# Antibody changes against a phage DUF7455 protein

The target is a DUF7455 domain-containing protein from an uncultured Caudovirales phage.

Target sequence: METTVEERQERKLLIADRCDRCGAQAFVLVKGVAGELYFCGHHYSKNEEALIKFSYEIIDERNFINEKSSSSPI

Starting antibody Fv, with heavy (HC) and light (LC) chains each numbered sequentially: VH: EVQLVESGGGLVQPGGSLRLSCAASGFTGSPDRTHWVRQAPGKGLEWVGALGKRGLATYNSNLKSRFTISRDTSKNTVYLQMNSLRAEDTAVYYCARLEVDYNGSSRVYWGQGTLVTVSS VL: DIQMTQSPSSLSASVGDRVTITCRASESIDSSLSWYQQKPGKAPKLLIYNADTLESGVPSRFSGSGSGTDFTLTISSLQPEDFATYYCKQNYDDEDTFGQGTKVEIK

The predicted pose of the binder on its target:
């Protein structure tokens, strides 16, 4: 039986990185020539097609979303 | 320490304009997300809008045609520009600022509120 | 927008009572809900965010629970300083919305 220990992926986005649309914890960083934008899973998915066209790089960490993912306190 | 102070409220006739200020002092960095929340006399809280760290604004859909949120980072101040004011805009307007540290701990700061009265 | 409905609109309780306030969202907001306390003439005070995370400095008698559409604020043993109006607010979408408030009065 081949059993591998799952390697813990290093996070590039921090808990203090907040969605530019709503202030929830960000899980996607969109890099474009005009600047960078941070998104929660909801707002990235809602705008995905446009954000892909805007960007030269996308750091997508949505696989780390869980029930305890922080919304904006206000 | 950190303080938020709203100003610019007062008496204005219907159809007029006002610009409210939310001035921050005691901060060492730029604001994270800043909100405007209003409360009509004897009524509940109503979210007006917010301005994110990178300048992206979101609004209450019923107000967005008349209200604009902006910032002057050199003065550490967030503004609420209110145009075409109506009697139903009469309220105390609060600003609230979110601070999130590198560990994800948060602090929320509120101003004291500024009263806007829209009346003939 | 996402509508938030609080229950009850008001309640009367005695010091020491267990108080429960509910908030229902018109669609799923995951855990993107906060609870606020407001006393007359004062700015609101954040109690709980992310449905169940207690804000710093808030007494442990306050707790929150729920996810999806149904959320609860509980005060395990009401104190004299807890007589206030309580609001929930969702911040799942671009547009935040408050519940209509629940006034907690002394019996």
């Amino acid at each position: 039986m081949e059993t591998t220990v799952e390697e813990r992926q290093e996070r590039k986005l921090l808990i203090a990185d907040r969605c530019d649309r709503c202030g929830a914890q960000a899980f996607v960083l969109v890099k474009g020539v005009a600047g960078e934008l941070y998104f929660c899973g909801h707002h990235y998915s809602k705008n995905e097609e446009a954000l892909i066209k805007f960007s030269y790089e996308i750091i997508d960490e949505r696989n780390f979303i869980n029930e305890k993912s922080s919304s904006s306190p206000i | 320490e950190v303080q938020l102070v709203e100003s610019g409220g007062g008496l204005v006739q219907p159809g007029g304009s006002l610009r409210l200020s939310c001035a921050a002092s005691g901060f060492t960095g730029s604001p994270d997300r800043t909100h405007w929340v209003r409360q009509a006399p004897g009524k509940g809280l109503e979210w007006v809008g917010a301005l994110g760290k990178r300048g992206l604004a979101t609004y209450n859909s019923n107000l967005k045609s008349r209200f604009t949120i902006s910032r002057d980072t050199s003065k550490n101040t967030v503004y609420l520009q209110m145009n075409s004011l109506r009697a139903e805009d009469t309220a105390v307007y609060y600003c609230a600022r979110l601070e999130v540290d590198y560990n994800g701990s948060s602090r929320v700061y509120w101003g004291q509120g500024t009263l806007v009265t829209v009346s003939s | 927008d996402i509508q938030m409905t609080q229950s009850p609109s008001s309640l009367s309780a005695s010091v020491g009572d267990r108080v429960t306030i509910t908030c229902r969202a018109s669609e799923s907001i995951d855990s993107s809900l906060s609870w606020y306390q407001q006393k007359p003439g004062k700015a609101p005070k954040l109690l709980i965010y992310n449905a169940d995370t207690l804000e710093s400095g808030v007494p442990s008698r306050f707790s929150g629970s729920g996810s999806g559409t149904d959320f609860t604020l509980t005060i395990s043993s009401l104190q004299p300083e807890d007589f206030a109006t309580y609001y929930c607010k969702q911040n799942y979408d671009d547009e935040d919305t408050f519940g209509q408030g629940t006034k907690v009065e002394i019996k």

All structures and binding outcomes here are computed predictions, not measurements.

## The heavy-chain loops

What does HC R33N do in CDR-H1?

Prediction: It is predicted to bind worse than the reference, for now the starting antibody. The arginine hydrogen-bonds to the backbone of target R21 and rests against C22 and G23. Asparagine may be too short to cover this loop, though the design yields no reliable pose to check.

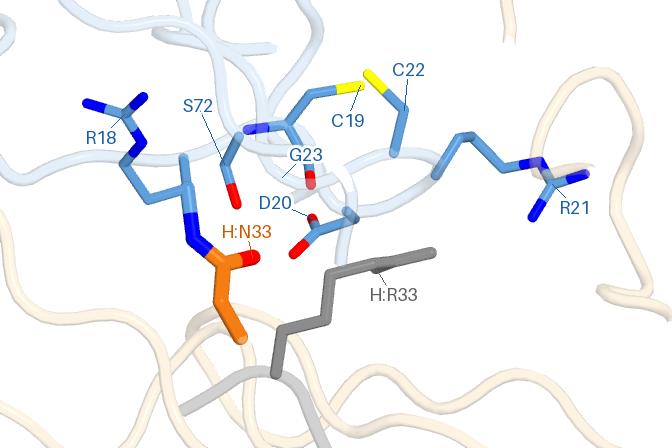
HC R33N near target R21, C22 and G23, with the old side chain gray, the new one orange and target residues blue. Dashes in these pictures mark polar contacts in a single prediction; only those that persist from model to model count as bonds in the text.

How does HC T58N fare in CDR-H2?

Prediction: The change is predicted to be harmless, with no gain, so the reference stays. Asparagine keeps threonine's contact with target R21 and adds a hydrogen bond to its backbone, while LC N50 loses touch with target S70. Either small polar residue seems acceptable.

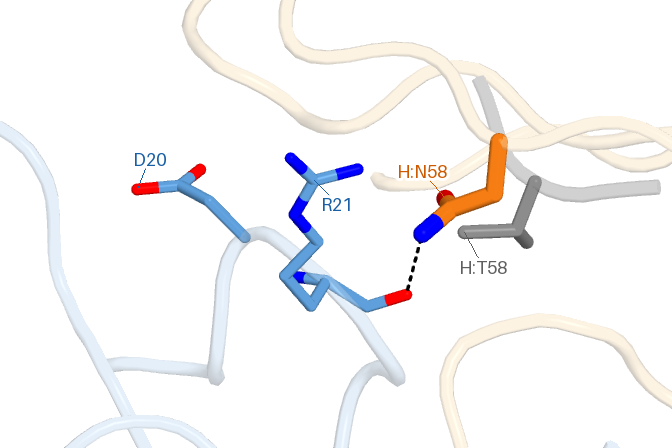
HC T58N beside target D20 and R21.

What follows from HC V100P in CDR-H3?

Prediction: Binding is predicted to be worse. Valine lies against target A16 and R18. Proline restricts the backbone and might reshape the loop, but no dependable pose emerges.

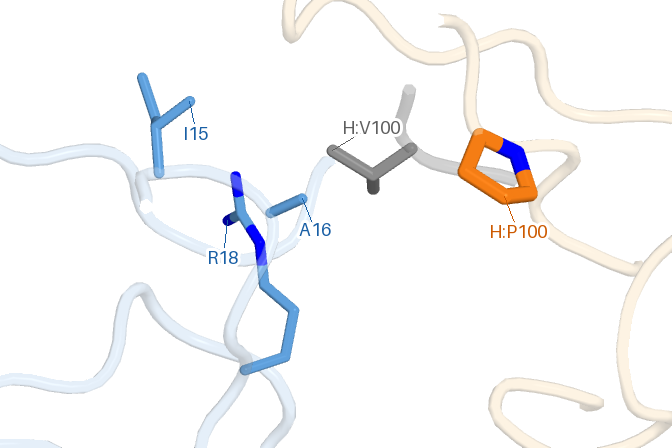
HC V100P overlaid on the reference pose, with target I15, A16 and R18.

What about HC Y102G, in the same loop?

Prediction: It is predicted to bind about as well, and is not kept. Tyrosine and glycine both only graze target I15 and A16, so the ring probably contributes little. A contact with target P73 passes from HC S106 to HC V108.

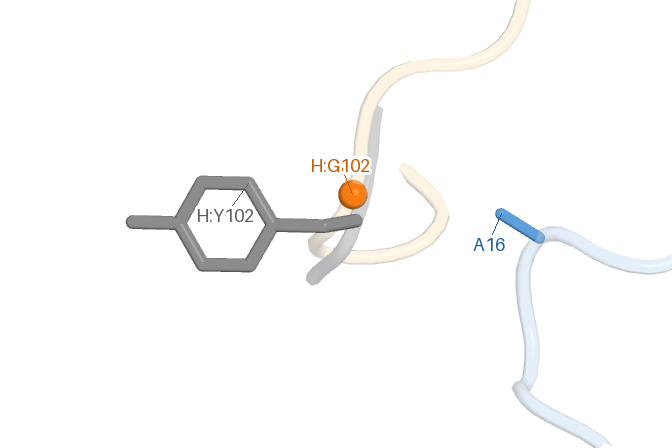
HC Y102G near target A16.

## The light-chain loops

What is the effect of LC S31D in CDR-L1?

Prediction: Binding is predicted to be essentially unchanged, and serine stays. It only brushes target S71, whereas aspartate forms a salt bridge with target K68. At an interface edge, such a pair may barely repay the water it displaces.

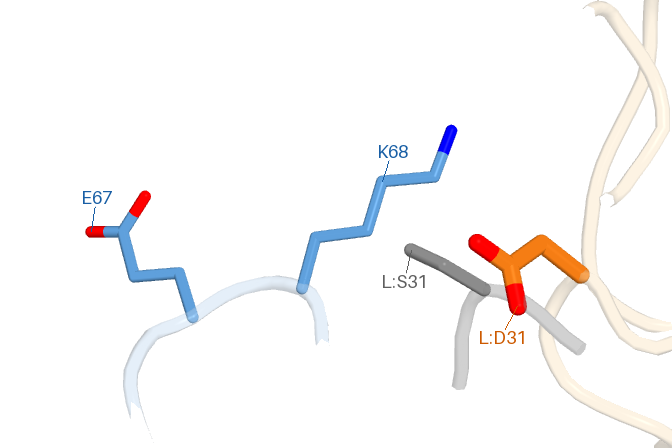
LC S31D with target E67 and K68.

How does LC Y92D turn out in CDR-L3?

Prediction: This change is predicted to be harmful. The tyrosine sits against H42 in a target helix. The variant cannot be placed with confidence, but losing the aromatic surface is a plausible cause.

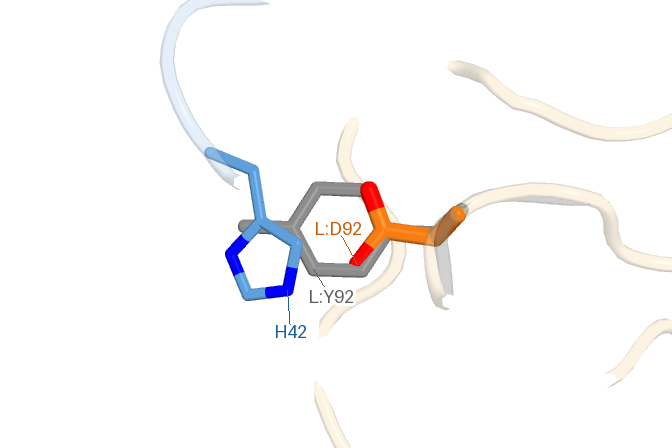
LC Y92D overlaid on the reference pose, beside target H42.

And LC D96M, further along CDR-L3?

Prediction: It is predicted to be harmless but no improvement, and is set aside. Aspartate hardly reaches target I74 in this model. Methionine meets target C22, and LC S34 gains a hydrogen bond to the target P73 backbone, without evident benefit.

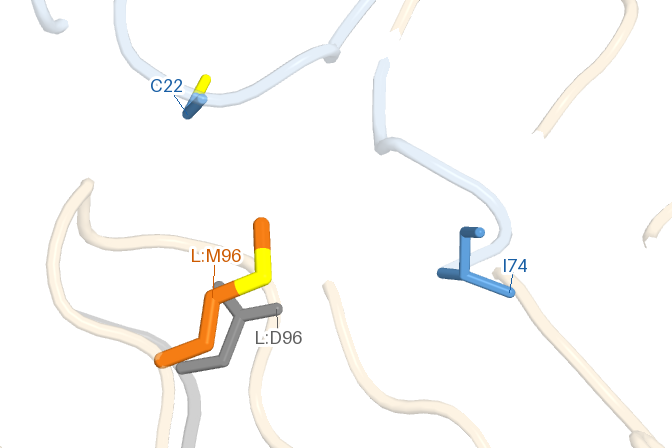
LC D96M near target C22 and I74.

## Around the target's D20–G23 loop

What happens with HC R54H in CDR-H2?

Prediction: The design is predicted to bind far better and becomes the reference. Arginine touches target D20 and Y38 and forms a salt bridge with D20. Histidine keeps both neighbours but trades the bridge for side-chain and backbone hydrogen bonds to D20.

The backbones of HC K53 and HC G104 now bond to target D20 and R18 respectively, and HC L56 reaches target F39, although LC N50 leaves target S70. The compact ring probably lets CDR-H2 sit closer, which may be worth more than a charge pair.

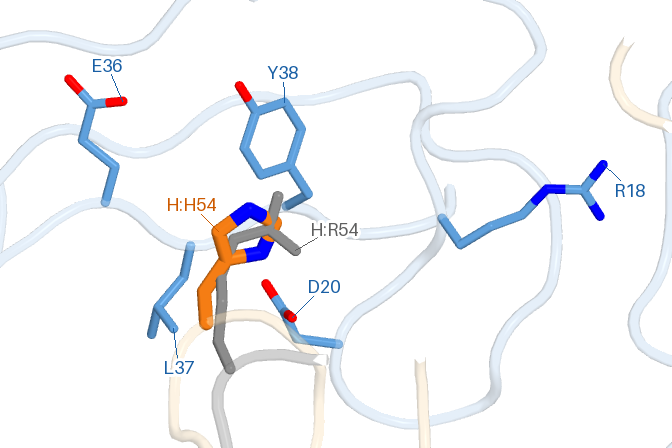
HC R54H with target R18, D20, E36, L37 and Y38.

What does LC D93Y do in CDR-L3?

Prediction: Worse binding is predicted. The aspartate's backbone hydrogen-bonds to target R21 and H43, and tyrosine retains only the R21 link. The bulky ring may nudge the loop off the helix, and it removes a negative charge near target K46.

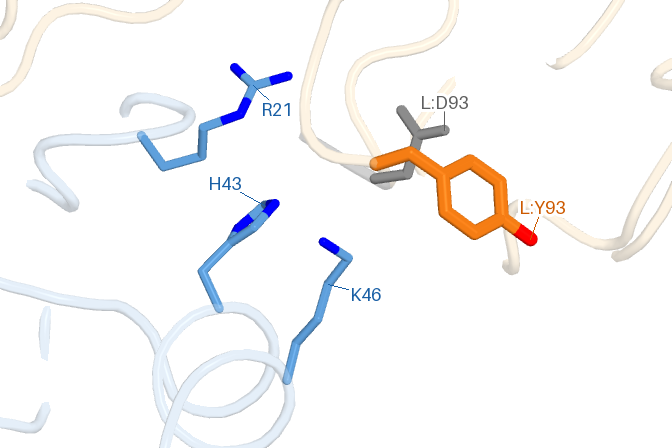
LC D93Y with target R21, H43 and K46.

How does HC L56D fare in CDR-H2?

Prediction: It is predicted to bind far worse. Leucine nestles against target D20, R21 and F39. Aspartate would remove that nonpolar surface and put a like charge beside D20, a likely explanation that lacks a trustworthy pose to confirm it.

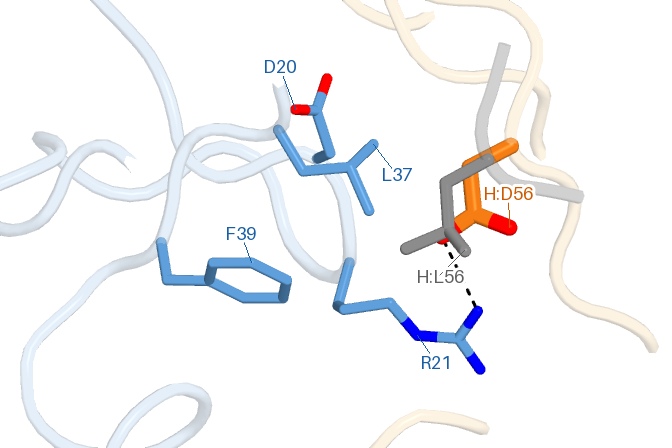
HC L56D with target D20, R21, L37 and F39.

What comes of HC R33M in CDR-H1?

Prediction: The change is predicted to be very helpful and joins HC R54H in the reference. Arginine hydrogen-bonds to the backbone of target D20 and R21, but holds its positive charge close to that of R21. Methionine lies along D20 through G23 without those bonds. It probably relieves repulsion while keeping the reach that asparagine lacked.

Elsewhere, HC L98 and LC Y36 engage target I74, and LC D94 bonds to target N47. CDR-H3 gives up its contact with target A16 and its backbone bond to R18.

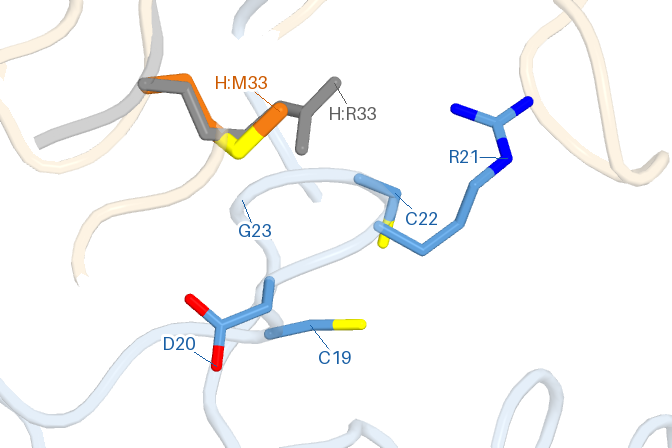
HC R33M along target C19 through G23.

## The target's helix and neighbouring loops

What is the effect of LC Y92W in CDR-L3?

Prediction: It is predicted to bind better and is carried into the reference. Both residues rest on target H42 and make backbone hydrogen bonds to H42 and H43. The larger ring may cover the histidine more fully, but the contacts do not show why it helps: HC M33 even loses target D20, and LC Y49 loses target S72.

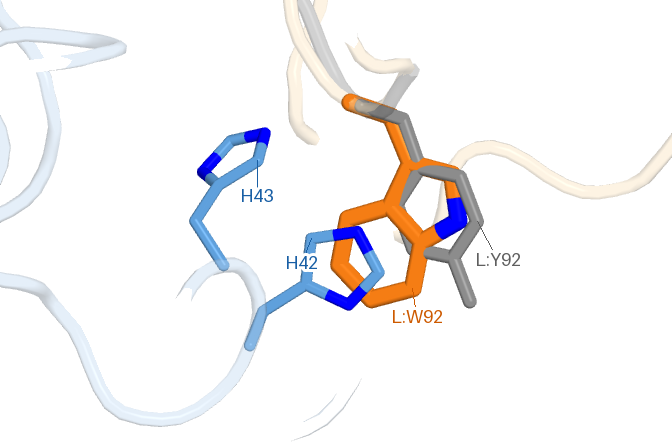
LC Y92W beside target H42 and H43.

What about HC G104E in CDR-H3?

Prediction: The change is predicted to be harmful. Glycine only skims target I15 and S70, while glutamate touches I15 and forms a salt bridge with target R18. The HC M33 and LC Y49 contacts just lost return, but LC E95 drops its backbone bond to target R21. That loss, or reduced loop flexibility, may outweigh the additions.

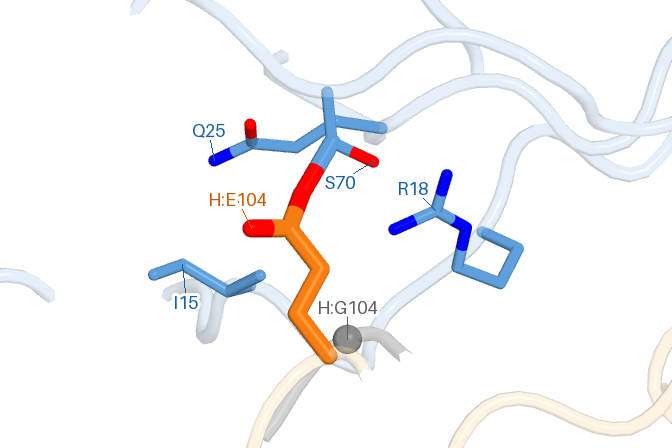
HC G104E with target I15, R18, Q25 and S70.

How does LC D96Y turn out in CDR-L3?

Prediction: Far worse binding is predicted. In the current reference, this aspartate forms a salt bridge with target R21. Tyrosine instead touches target C22 and hydrogen-bonds to the R21 and C22 backbone.

LC D94 takes over the bridge, among other gains, but LC D93 and D94 lose their backbone bonds to R21, and LC N91 its bond to target S72. Since methionine was tolerated in an earlier reference, the rigid ring may matter more than the missing charge.

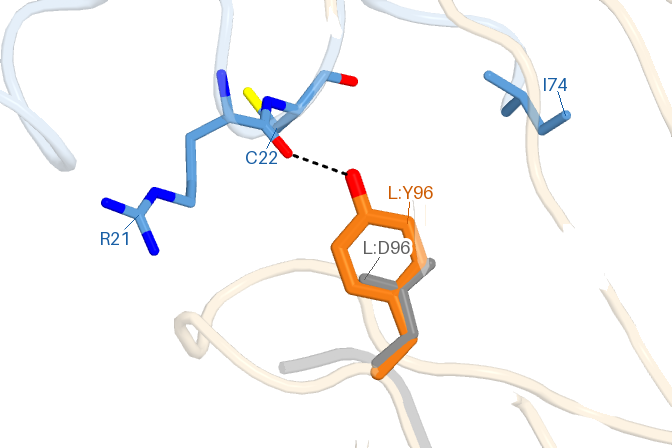
LC D96Y with target R21, C22 and I74.

What does HC M33Y do in CDR-H1?

Prediction: This design is predicted to bind worse. Tyrosine keeps methionine's contacts with target R21, C22 and G23, extends to D20 and I74, and hydrogen-bonds to R21. However, LC E95 loses its backbone bond to R21. A flexible chain may fit here with less disturbance than a broad ring.

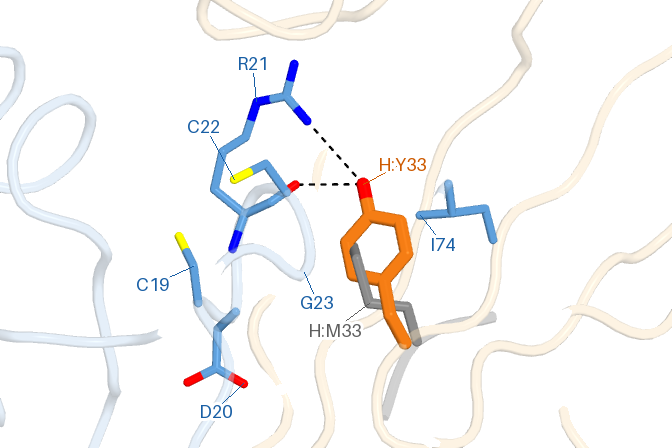
HC M33Y with target C19 through G23 and I74.

What follows from HC G52N in CDR-H2?

Prediction: It is predicted to be very harmful. Glycine has little contact with target D20, but adjoins HC K53 and H54, which both bond to it. A side chain might crowd or bend this turn, though no credible pose is available to show it.

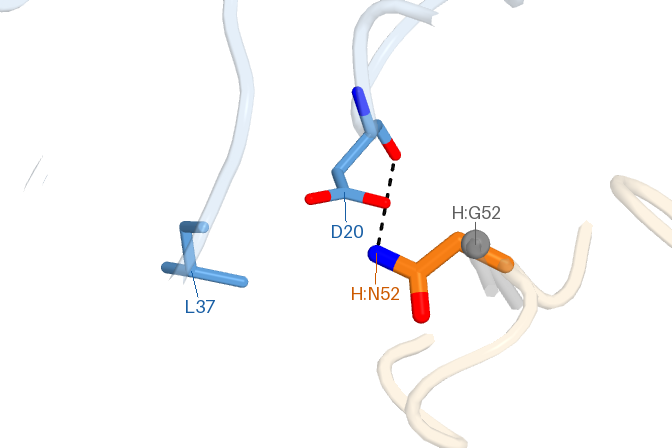
HC G52N near target D20 and L37.

How does LC W92S fare in CDR-L3?

Prediction: Binding is predicted to be worse. Serine keeps the backbone bonds to target H42 and H43, but replaces the ring's contact with a hydrogen bond to H42. LC N91 swaps target S72 for H43, and LC D93 loses its links to target H43 and K46. As with aspartate, a small polar residue seems a poor substitute for an aromatic one.

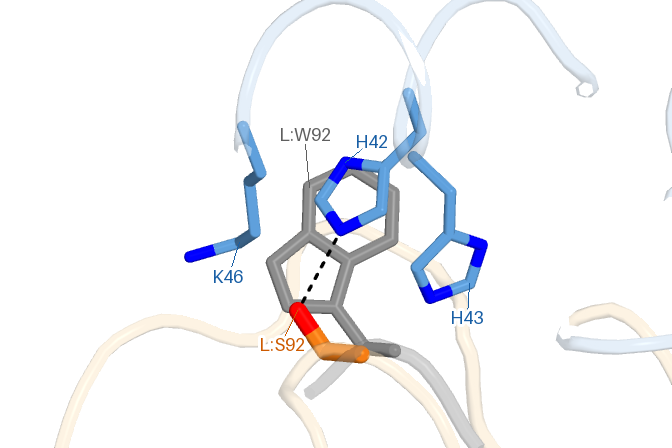
LC W92S with target H42, H43 and K46.

## What the target wants from a binder

The best design, HC R54H + HC R33M + LC Y92W, is predicted to bind far better than the start, with a confidently modelled interface.

Its sequence: VH: EVQLVESGGGLVQPGGSLRLSCAASGFTGSPDMTHWVRQAPGKGLEWVGALGKHGLATYNSNLKSRFTISRDTSKNTVYLQMNSLRAEDTAVYYCARLEVDYNGSSRVYWGQGTLVTVSS VL: DIQMTQSPSSLSASVGDRVTITCRASESIDSSLSWYQQKPGKAPKLLIYNADTLESGVPSRFSGSGSGTDFTLTISSLQPEDFATYYCKQNWDDEDTFGQGTKVEIK

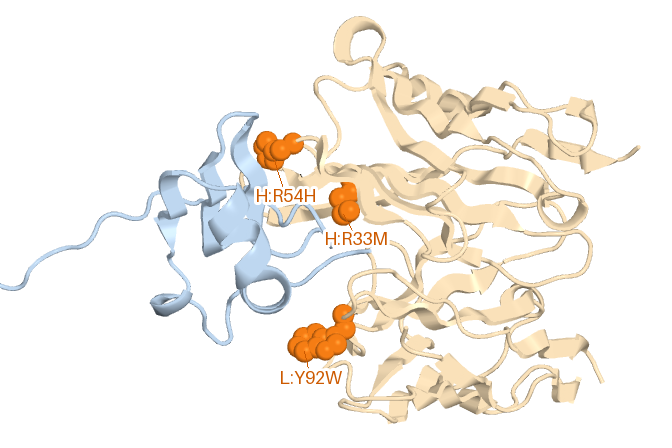
The whole final complex, target pale blue and binder pale orange, with side chains that differ from the start as orange spheres.

Around the target's D20–G23 loop, the predictions favor a long, flexible, uncharged side chain at HC 33 and histidine at HC 54 to hydrogen-bond with D20. They also favor leucine at HC 56, against target L37 and F39, and glycine at HC 52.

At the target helix, they favor a large aromatic ring at LC 92, against H42. Beside it, the acidic LC 93–96 stretch pairs with target R21 and K46 and supplies backbone hydrogen bonds. Target P73 and I74 are held by HC L98, HC V108, LC Y49 and nearby hydrogen bonds, though these positions were not varied.

The predictions disfavor arginine, asparagine or tyrosine at HC 33, aspartate at HC 56, small polar residues at LC 92, and tyrosine at LC 93 or 96. In CDR-H3, they prefer valine to proline at HC 100 and glycine to glutamate at HC 104. Overall, they favor close fit and intact backbone bonds over extra contacts or salt bridges.